The target is the bacterial small ribosomal subunit protein bS16: MSTSMRLKRFGSKKRPDYRIVVMDSRSATNSRTIEEVGQYHPIAEKDKQVVLNVEKIKDWLAKGAQPSDTVKHLLNSNGVTITRTVQE

The starting binder is a nanobody of 126 residues: QVQLVESGGGLVQAGDSLRLSCAASGRTDDIGNMAWFRQAPGKEREFVAAIILIFNLTYYADSVRGRFTISKDNAKNTVNLRMNSLKSEDTAIYYCAAGDSLDDGLVSLREIYDYWGQGTQVTVSS

Here is the predicted structure of the unmutated complex.
Amino acid sequence: MSTSMRLKRFGSKKRPDYRIVVMDSRSATNSRTIEEVGQYHPIAEKDKQVVLNVEKIKDWLAKGAQPSDTVKHLLNSNGVTITRTVQE
Amino acid sequence: QVQLVESGGGLVQAGDSLRLSCAASGRTDDIGNMAWFRQAPGKEREFVAAIILIFNLTYYADSVRGRFTISKDNAKNTVNLRMNSLKSEDTAIYYCAAGDSLDDGLVSLREIYDYWGQGTQVTVSS
């Protein structure tokens, strides 16, 4: 299964909130979220804006999940090194 | 509410350059992304370029990549579209749009944009 890691809008118009989700890369629609691995709260205080399940994120990345550009930005900015363990 | 006002349209010759601007006002703190779309007579509105504001990430339709540049001006709540090497097929009404998505896979979909400007005409004569 080809998977990606993307930011998905979750909150209301008054309170925009986002989830970092793993989903099937082949879907043109966002109908199949496999797992939620983090949160982004753009209007919260800086130290509460990003919540990461680092263990799940690293596990999915090791399995080959492809992070979107915006997810890469959040991970890098919050101390998660994107390390791809390559092949044998 | 967000209001979007486009400016900078006009009549130019093929090969010329033009700069469009979109000024956002109102409740702009909820804007996650901004984009330009265009609509030629008899055609559907099509994606041109997008920017995800907080990350300064830019995206382009294949037909304009390398010729157009989208950028933001944080001091003015303004997004610009620099259009170089204009062709007659670039003739259209250009619309500024704004939404709250941070998913770079969706920026080309007009359905994610809640706010739209009135449009500015760009005409490229050959």

Residues are numbered sequentially along each chain, without an antibody numbering scheme. Nothing here is measured: all structures and binding effects are computational predictions.

The site offers positive charges at Arg6, Arg9 and Lys13, a hydrophobic strand surface of Leu7, Tyr18 and Tyr40, and a helix that follows Ser68 and carries Asp69, Thr70, His73 and Leu74. The starting binder meets the helix with its CDR2 loop. Its CDR3 loop sets Leu102 on the hydrophobic surface and offers aspartates to the positive charges and the start of the helix. Each variant is made from, and compared with, the current lead, meaning the best design so far.

## Variant 1: L57T and Y59K

The swaps L57T and Y59K send predicted affinity sharply down. In the starting CDR2, Leu57 rests against target Asp69 and Thr70, and Tyr59 hydrogen-bonds to Asp69. The variant cannot be placed reliably on the target, so its contacts are unknown. A lysine near Asp69 looks attractive, but it may not repay the loss of both the leucine's surface and the tyrosine's hydroxyl. The starting design remains the current lead.

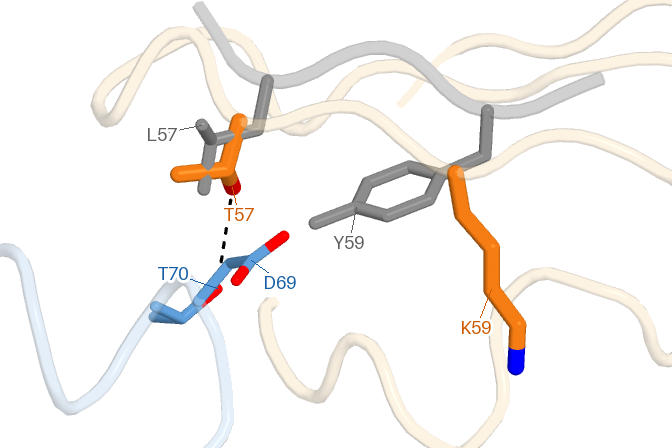
L57T and Y59K beside target Asp69 and Thr70, with old side chains in gray, new ones in orange and target residues in blue. Dashes in these pictures mark polar contacts in a single prediction; the description keeps to bonds found in a majority of the models.

## Variant 2: D30N and S108P

In terms of predicted binding, D30N with S108P improves on the current lead. Asp30 in CDR1 only grazes target Lys13 and Pro16, whereas Asn30 hydrogen-bonds to the Lys13 backbone. An amide can donate a hydrogen bond, which a carboxylate cannot. Position 108 in CDR3 has no lasting target contact as serine or proline, although binder Asp104 gains packing against target Ser68. Either swap could contribute, and both are carried forward.

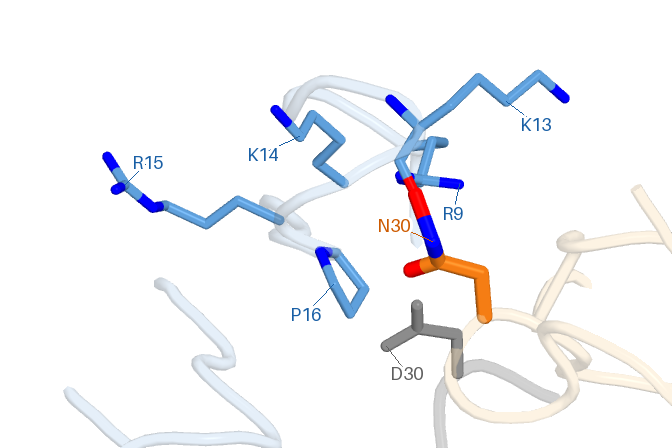
D30N with target Arg9, Lys13, Lys14, Arg15 and Pro16.

## Variant 3: L57I

The L57I variant is predicted to be less able to bind the target. Isoleucine still lies against target Asp69 and Thr70, but nearby binder Tyr59 loses its hydrogen bond to Asp69. Isoleucine branches closer to the backbone than leucine, which may shift this part of CDR2. The swap is set aside.

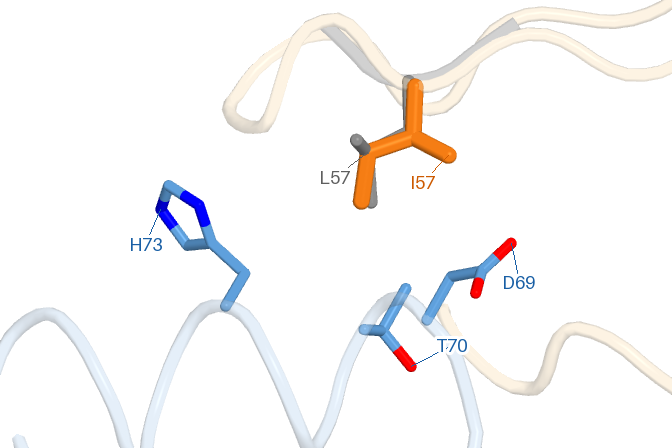
L57I beside target Asp69, Thr70 and His73.

## Variant 4: D103P

Relative to the current lead, D103P makes the modelled interaction much weaker. Asp103 in CDR3 lies against target Arg6 and forms a salt bridge with it, while the proline variant has no dependable bound structure. Proline removes the charge and restricts the backbone, and either change could matter.

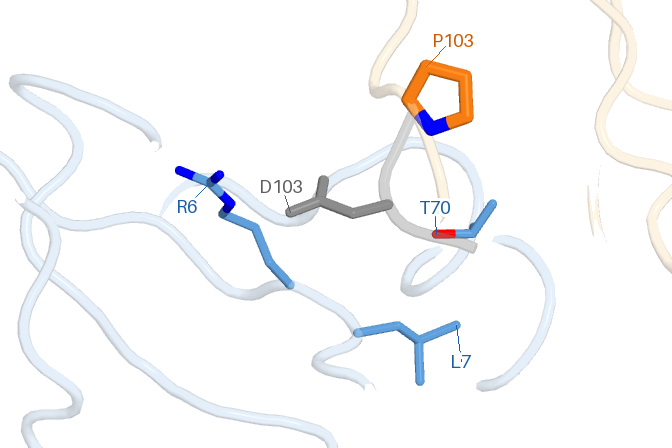
D103P, laid onto the earlier design's pose, with target Arg6, Leu7 and Thr70.

## Variant 5: L102K

After L102K, computed binding is greatly reduced. Binder Leu102 nestles among target Leu7, Tyr18 and Tyr40 while its backbone hydrogen-bonds to Thr70. With lysine, no convincing complex emerges. A likely reason is the cost of taking a charged group out of water and pressing it against a largely nonpolar surface.

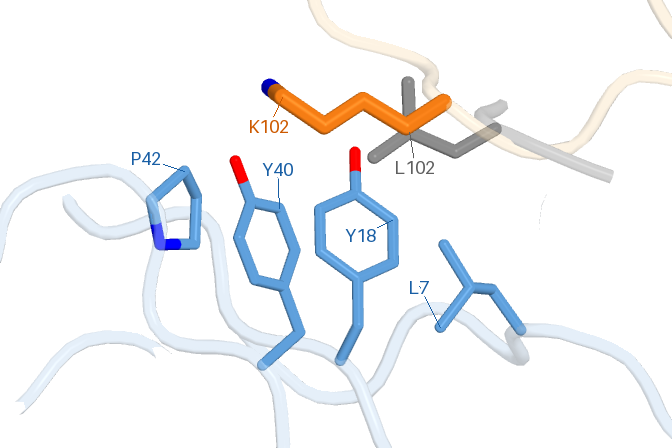
L102K among target Leu7, Tyr18, Tyr40 and Pro42.

## Variant 6: N30D and L102V

Together, N30D and L102V are predicted to be highly unfavorable for binding. The first removes the CDR1 amide that bonds to the backbone of target Lys13. The second shortens the side chain that meets target Leu7, Tyr18 and Tyr40. The variant's placement is uncertain, and this result alone cannot divide the loss between the swaps.

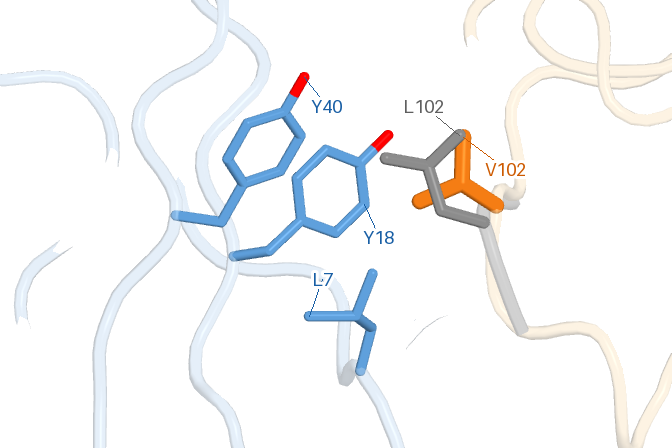
L102V with target Leu7, Tyr18 and Tyr40.

## Variant 7: D103Q

With D103Q, predicted affinity drops steeply. Glutamine is polar and lacks proline's backbone restriction, yet this variant also has no reliable bound arrangement. A neutral amide cannot replace the salt bridge to target Arg6, which suggests that the charge of binder Asp103 matters.

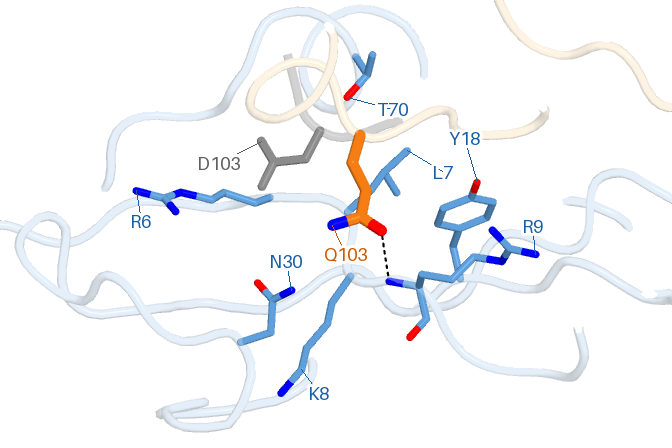
D103Q with the target's Arg6, Leu7, Lys8, Arg9, Tyr18, Asn30 and Thr70.

## Variant 8: N30D and I52L

For predicted binding, N30D with I52L is a large step backward. In the current lead, Asn30 bonds to the backbone of target Lys13, and Ile52 in CDR2 touches target Thr70. The new complex is too uncertain to interpret. Losing the amide may hurt, as may reshaping the contact with Thr70, but neither swap is tested alone.

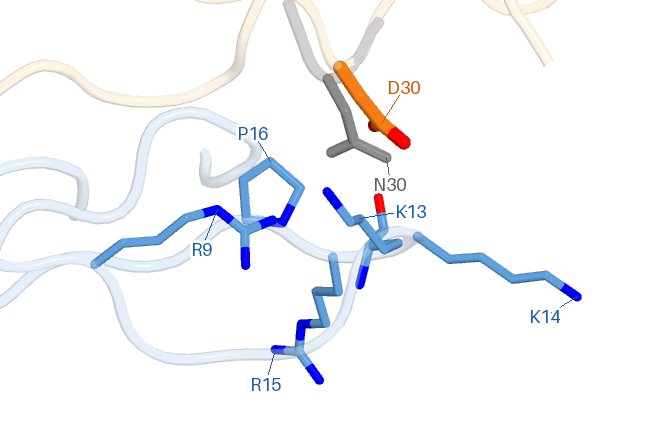
N30D near target Arg9 and Lys13 through Pro16.

## Variant 9: G32M

G32M is expected to leave the binder better able to bind. Gly32 in CDR1 has no side chain and no persistent contact, whereas methionine reaches target Pro16 and Pro42. Proline rings offer nonpolar surface, and a long, flexible hydrophobic side chain seems well suited to spanning these two loop residues. This variant becomes the current lead.

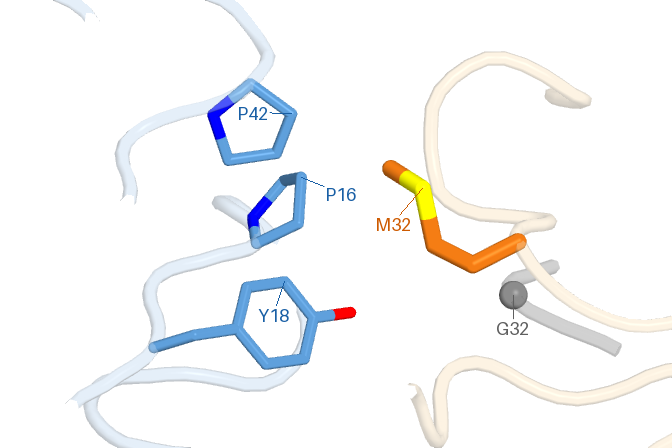
G32M with target Pro16, Tyr18 and Pro42.

## Variant 10: I31V

Compared with the current lead, I31V makes the computed interaction neither appreciably stronger nor weaker. Position 31 lies between two CDR1 residues that touch the target, but neither isoleucine nor valine makes a stable contact there. Trimming one carbon therefore appears to matter little, and Ile31 stays.

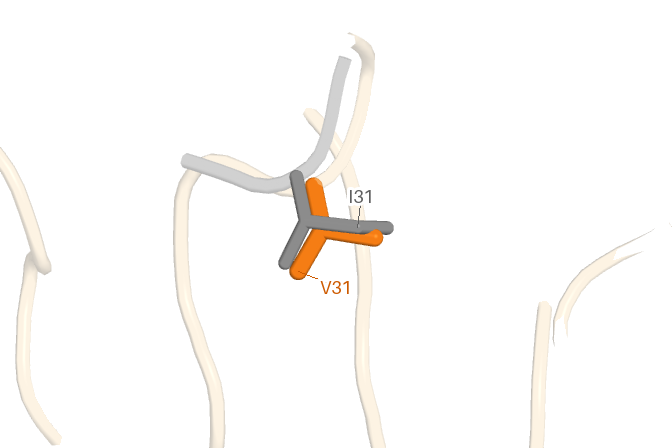
I31V, with no target residue close enough to be drawn.

## Variant 11: L102V

After L102V alone, predicted binding is much reduced. No trustworthy complex forms, even with binder Asn30 and Met32 present. Valine is hydrophobic but shorter than leucine and branched nearer the backbone. Target Leu7, Tyr18 and Tyr40 thus seem to favor a particular shape as well as nonpolar character.

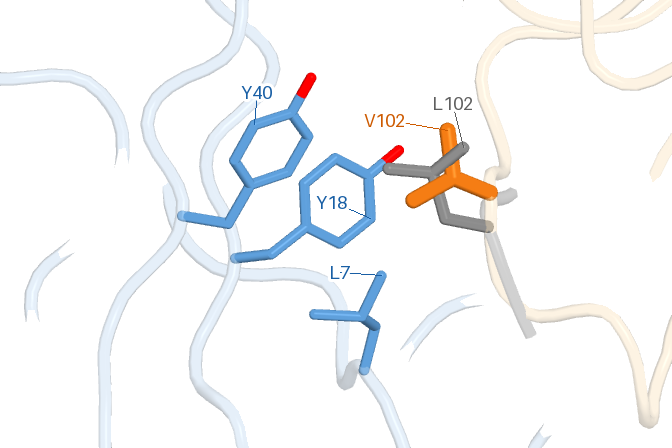
L102V facing target Leu7, Tyr18 and Tyr40.

## Variant 12: F55K

F55K is unfavorable for modelled binding. In the current lead, Phe55 of CDR2 touches target Tyr40, Thr70, His73 and Leu74. Lysine keeps only His73, and binder Met32 also loses its contact with target Pro16. The broad ring probably covers the surface between strand and helix in a way that a slender, charged chain cannot.

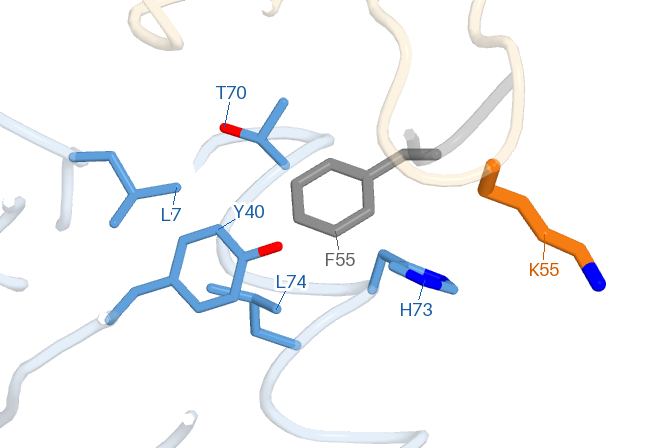
F55K with target Leu7, Tyr40, Thr70, His73 and Leu74.

## Variant 13: N30D, M32K, L53W and D104G

Combining N30D, M32K, L53W and D104G sends predicted affinity far down. In the current lead, Asn30 bonds to the backbone of target Lys13 and Lys14 and touches Pro16, while Met32 covers Pro16 and Pro42. Leu53 in CDR2 has no regular contact.

Binder Asp104 hydrogen-bonds to target Ser68 and Thr70 and to the backbone of Asp69 and Thr70. Backbone NH groups at the start of a helix commonly welcome a carboxylate, which may offset the nearby negative charge of Asp69. Glycine has no side chain to make these bonds. With several contact residues changed and no reliable structure, no single swap can be blamed.

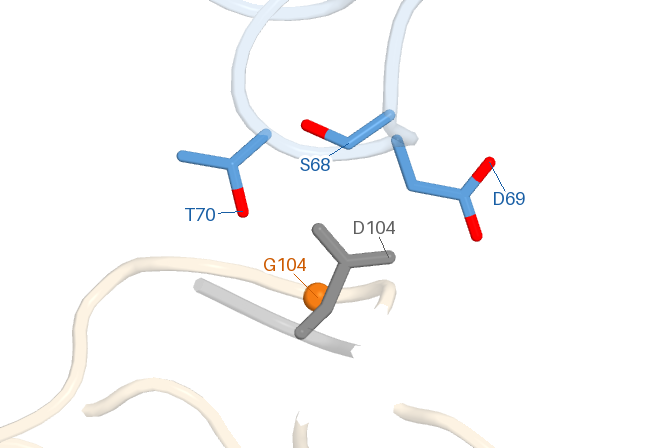
D104G beside target Ser68, Asp69 and Thr70.

## Variant 14: D103G

In terms of computed binding, D103G falls far behind the current lead. Glycine removes both the packing and the salt bridge with target Arg6, and the binder's position becomes uncertain. Proline, glutamine and glycine differ widely in shape and flexibility, so the missing carboxylate is the simplest explanation for their shared result.

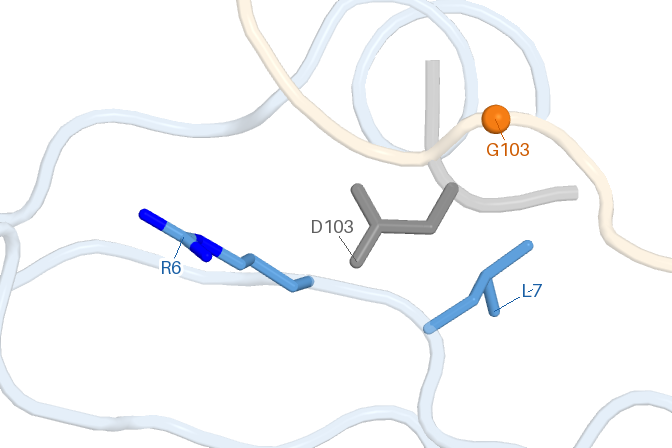
D103G with target Arg6 and Leu7.

## Variant 15: L102V and L106Y

The variant with L102V and L106Y is predicted to be far less able to bind. Here Val102 keeps the leucine's partners, target Leu7, Tyr18 and Tyr40, along with the backbone bond to Thr70. Tyr106 in CDR3 settles against target Arg6, which Leu106 only brushes. Elsewhere, binder Asn30 loses its bond to target Lys13, and binder Asp100 loses its packing against Arg9.

These changes do not fully explain so large a loss, though L102V does similar harm alone. Touching the same residues need not mean fitting them equally well.

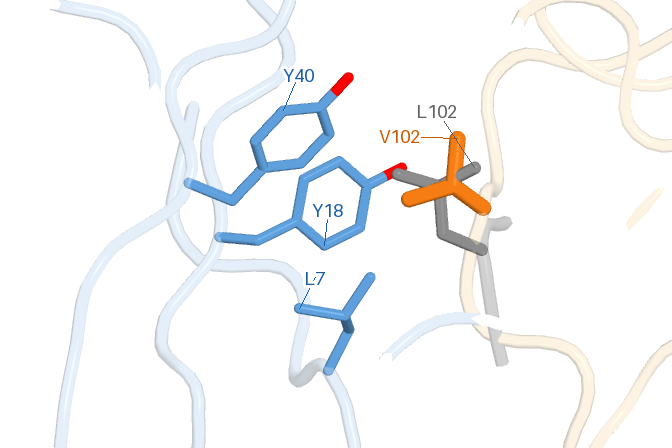
L102V against target Leu7, Tyr18 and Tyr40.

## Variant 16: I54N, L57I, G105F and V107I

Relative to the current lead, I54N, L57I, G105F and V107I together make the predicted interaction stronger. In CDR3, Phe105 lies against target Arg6, where glycine has no lasting contact, and aromatic rings often pair well with arginine's flat, charged end. In CDR2, Ile57 keeps target Asp69 and Thr70 and adds His73. Position 54 only skims target Tyr40 before and after, and position 107 still makes no stable contact.

Binder Ile52 loses its contact with target Thr70, and Asp104 its hydrogen bond to target Ser68. Phe105 is a plausible source of the gain, but it is not tested alone. L57I, unfavorable by itself earlier, may be helped or simply outweighed by its companions. All four swaps enter the current lead.

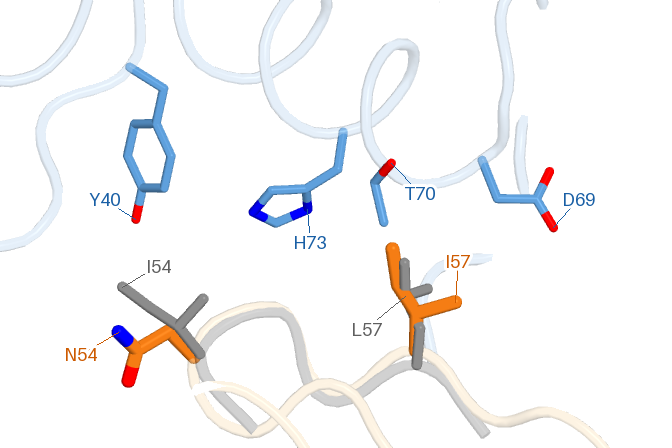
L57I and I54N with target Tyr40, Asp69, Thr70 and His73.

## Variant 17: D100W, D103F, D104E and F105Q

After the CDR3 swaps D100W, D103F, D104E and F105Q, predicted binding is reduced. Trp100 spreads over target Arg9, Gly11, Ser12, Lys13, Pro16 and Tyr18 and keeps the backbone bond to Tyr18, but gives up the salt bridge to Arg9. Phe103 touches target Arg6 and Met23 without the salt bridge to Arg6. Glu104 keeps the bonds to the helix backbone but loses the one to the Thr70 side chain, and Gln105 scarcely reaches Arg6.

The added packing apparently does not repay these losses, although it may explain why the decline is milder than with single swaps at position 103. The current lead stands.

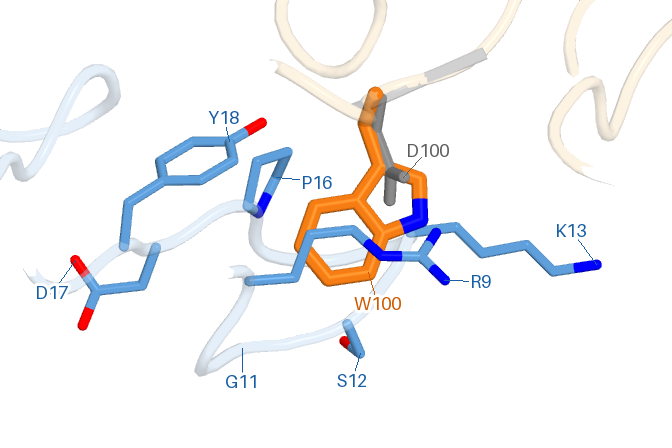
D100W with target Arg9, Gly11, Ser12, Lys13, Pro16, Asp17 and Tyr18.

## The final design

The best design overall is variant 16: QVQLVESGGGLVQAGDSLRLSCAASGRTDNIMNMAWFRQAPGKEREFVAAIILNFNITYYADSVRGRFTISKDNAKNTVNLRMNSLKSEDTAIYYCAAGDSLDDFLIPLREIYDYWGQGTQVTVSS

It carries D30N, G32M, I54N, L57I, G105F, V107I and S108P. It is predicted to bind far better than the starting design, with moderate confidence in the modelled interface.

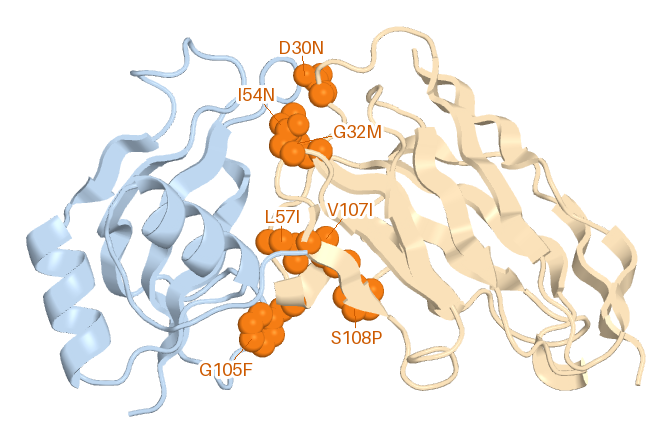
The final complex, with the target in pale blue, the binder in pale orange and side chains that differ from the start as orange spheres.

## What this target wants

The predictions favor a CDR3 with a closely fitted hydrophobic residue among acidic ones. Binder Leu102 suits target Leu7, Tyr18 and Tyr40, and Asp103 pairs with target Arg6. Binder Asp100 pairs with target Arg9, and Asp104 holds the start of the helix, although these two are only changed alongside other residues.

Around this core, the predictions favor an aromatic Phe55 between target Tyr40 and the helix, and a flexible, nonpolar Met32 against target Pro16 and Pro42. Combined swaps give less direct support to an amide at binder position 30 for the Lys13 backbone, a hydrophobic residue at 57 against the helix, and an aromatic ring at 105 beside Arg6.

They argue against lysine at binder positions 55 or 102, shortening Leu102 to valine, removing the charge at 103, and trading the CDR3 salt bridges for bulk. The predicted gains come in variants that keep the core and add contacts from positions that previously offer the target little.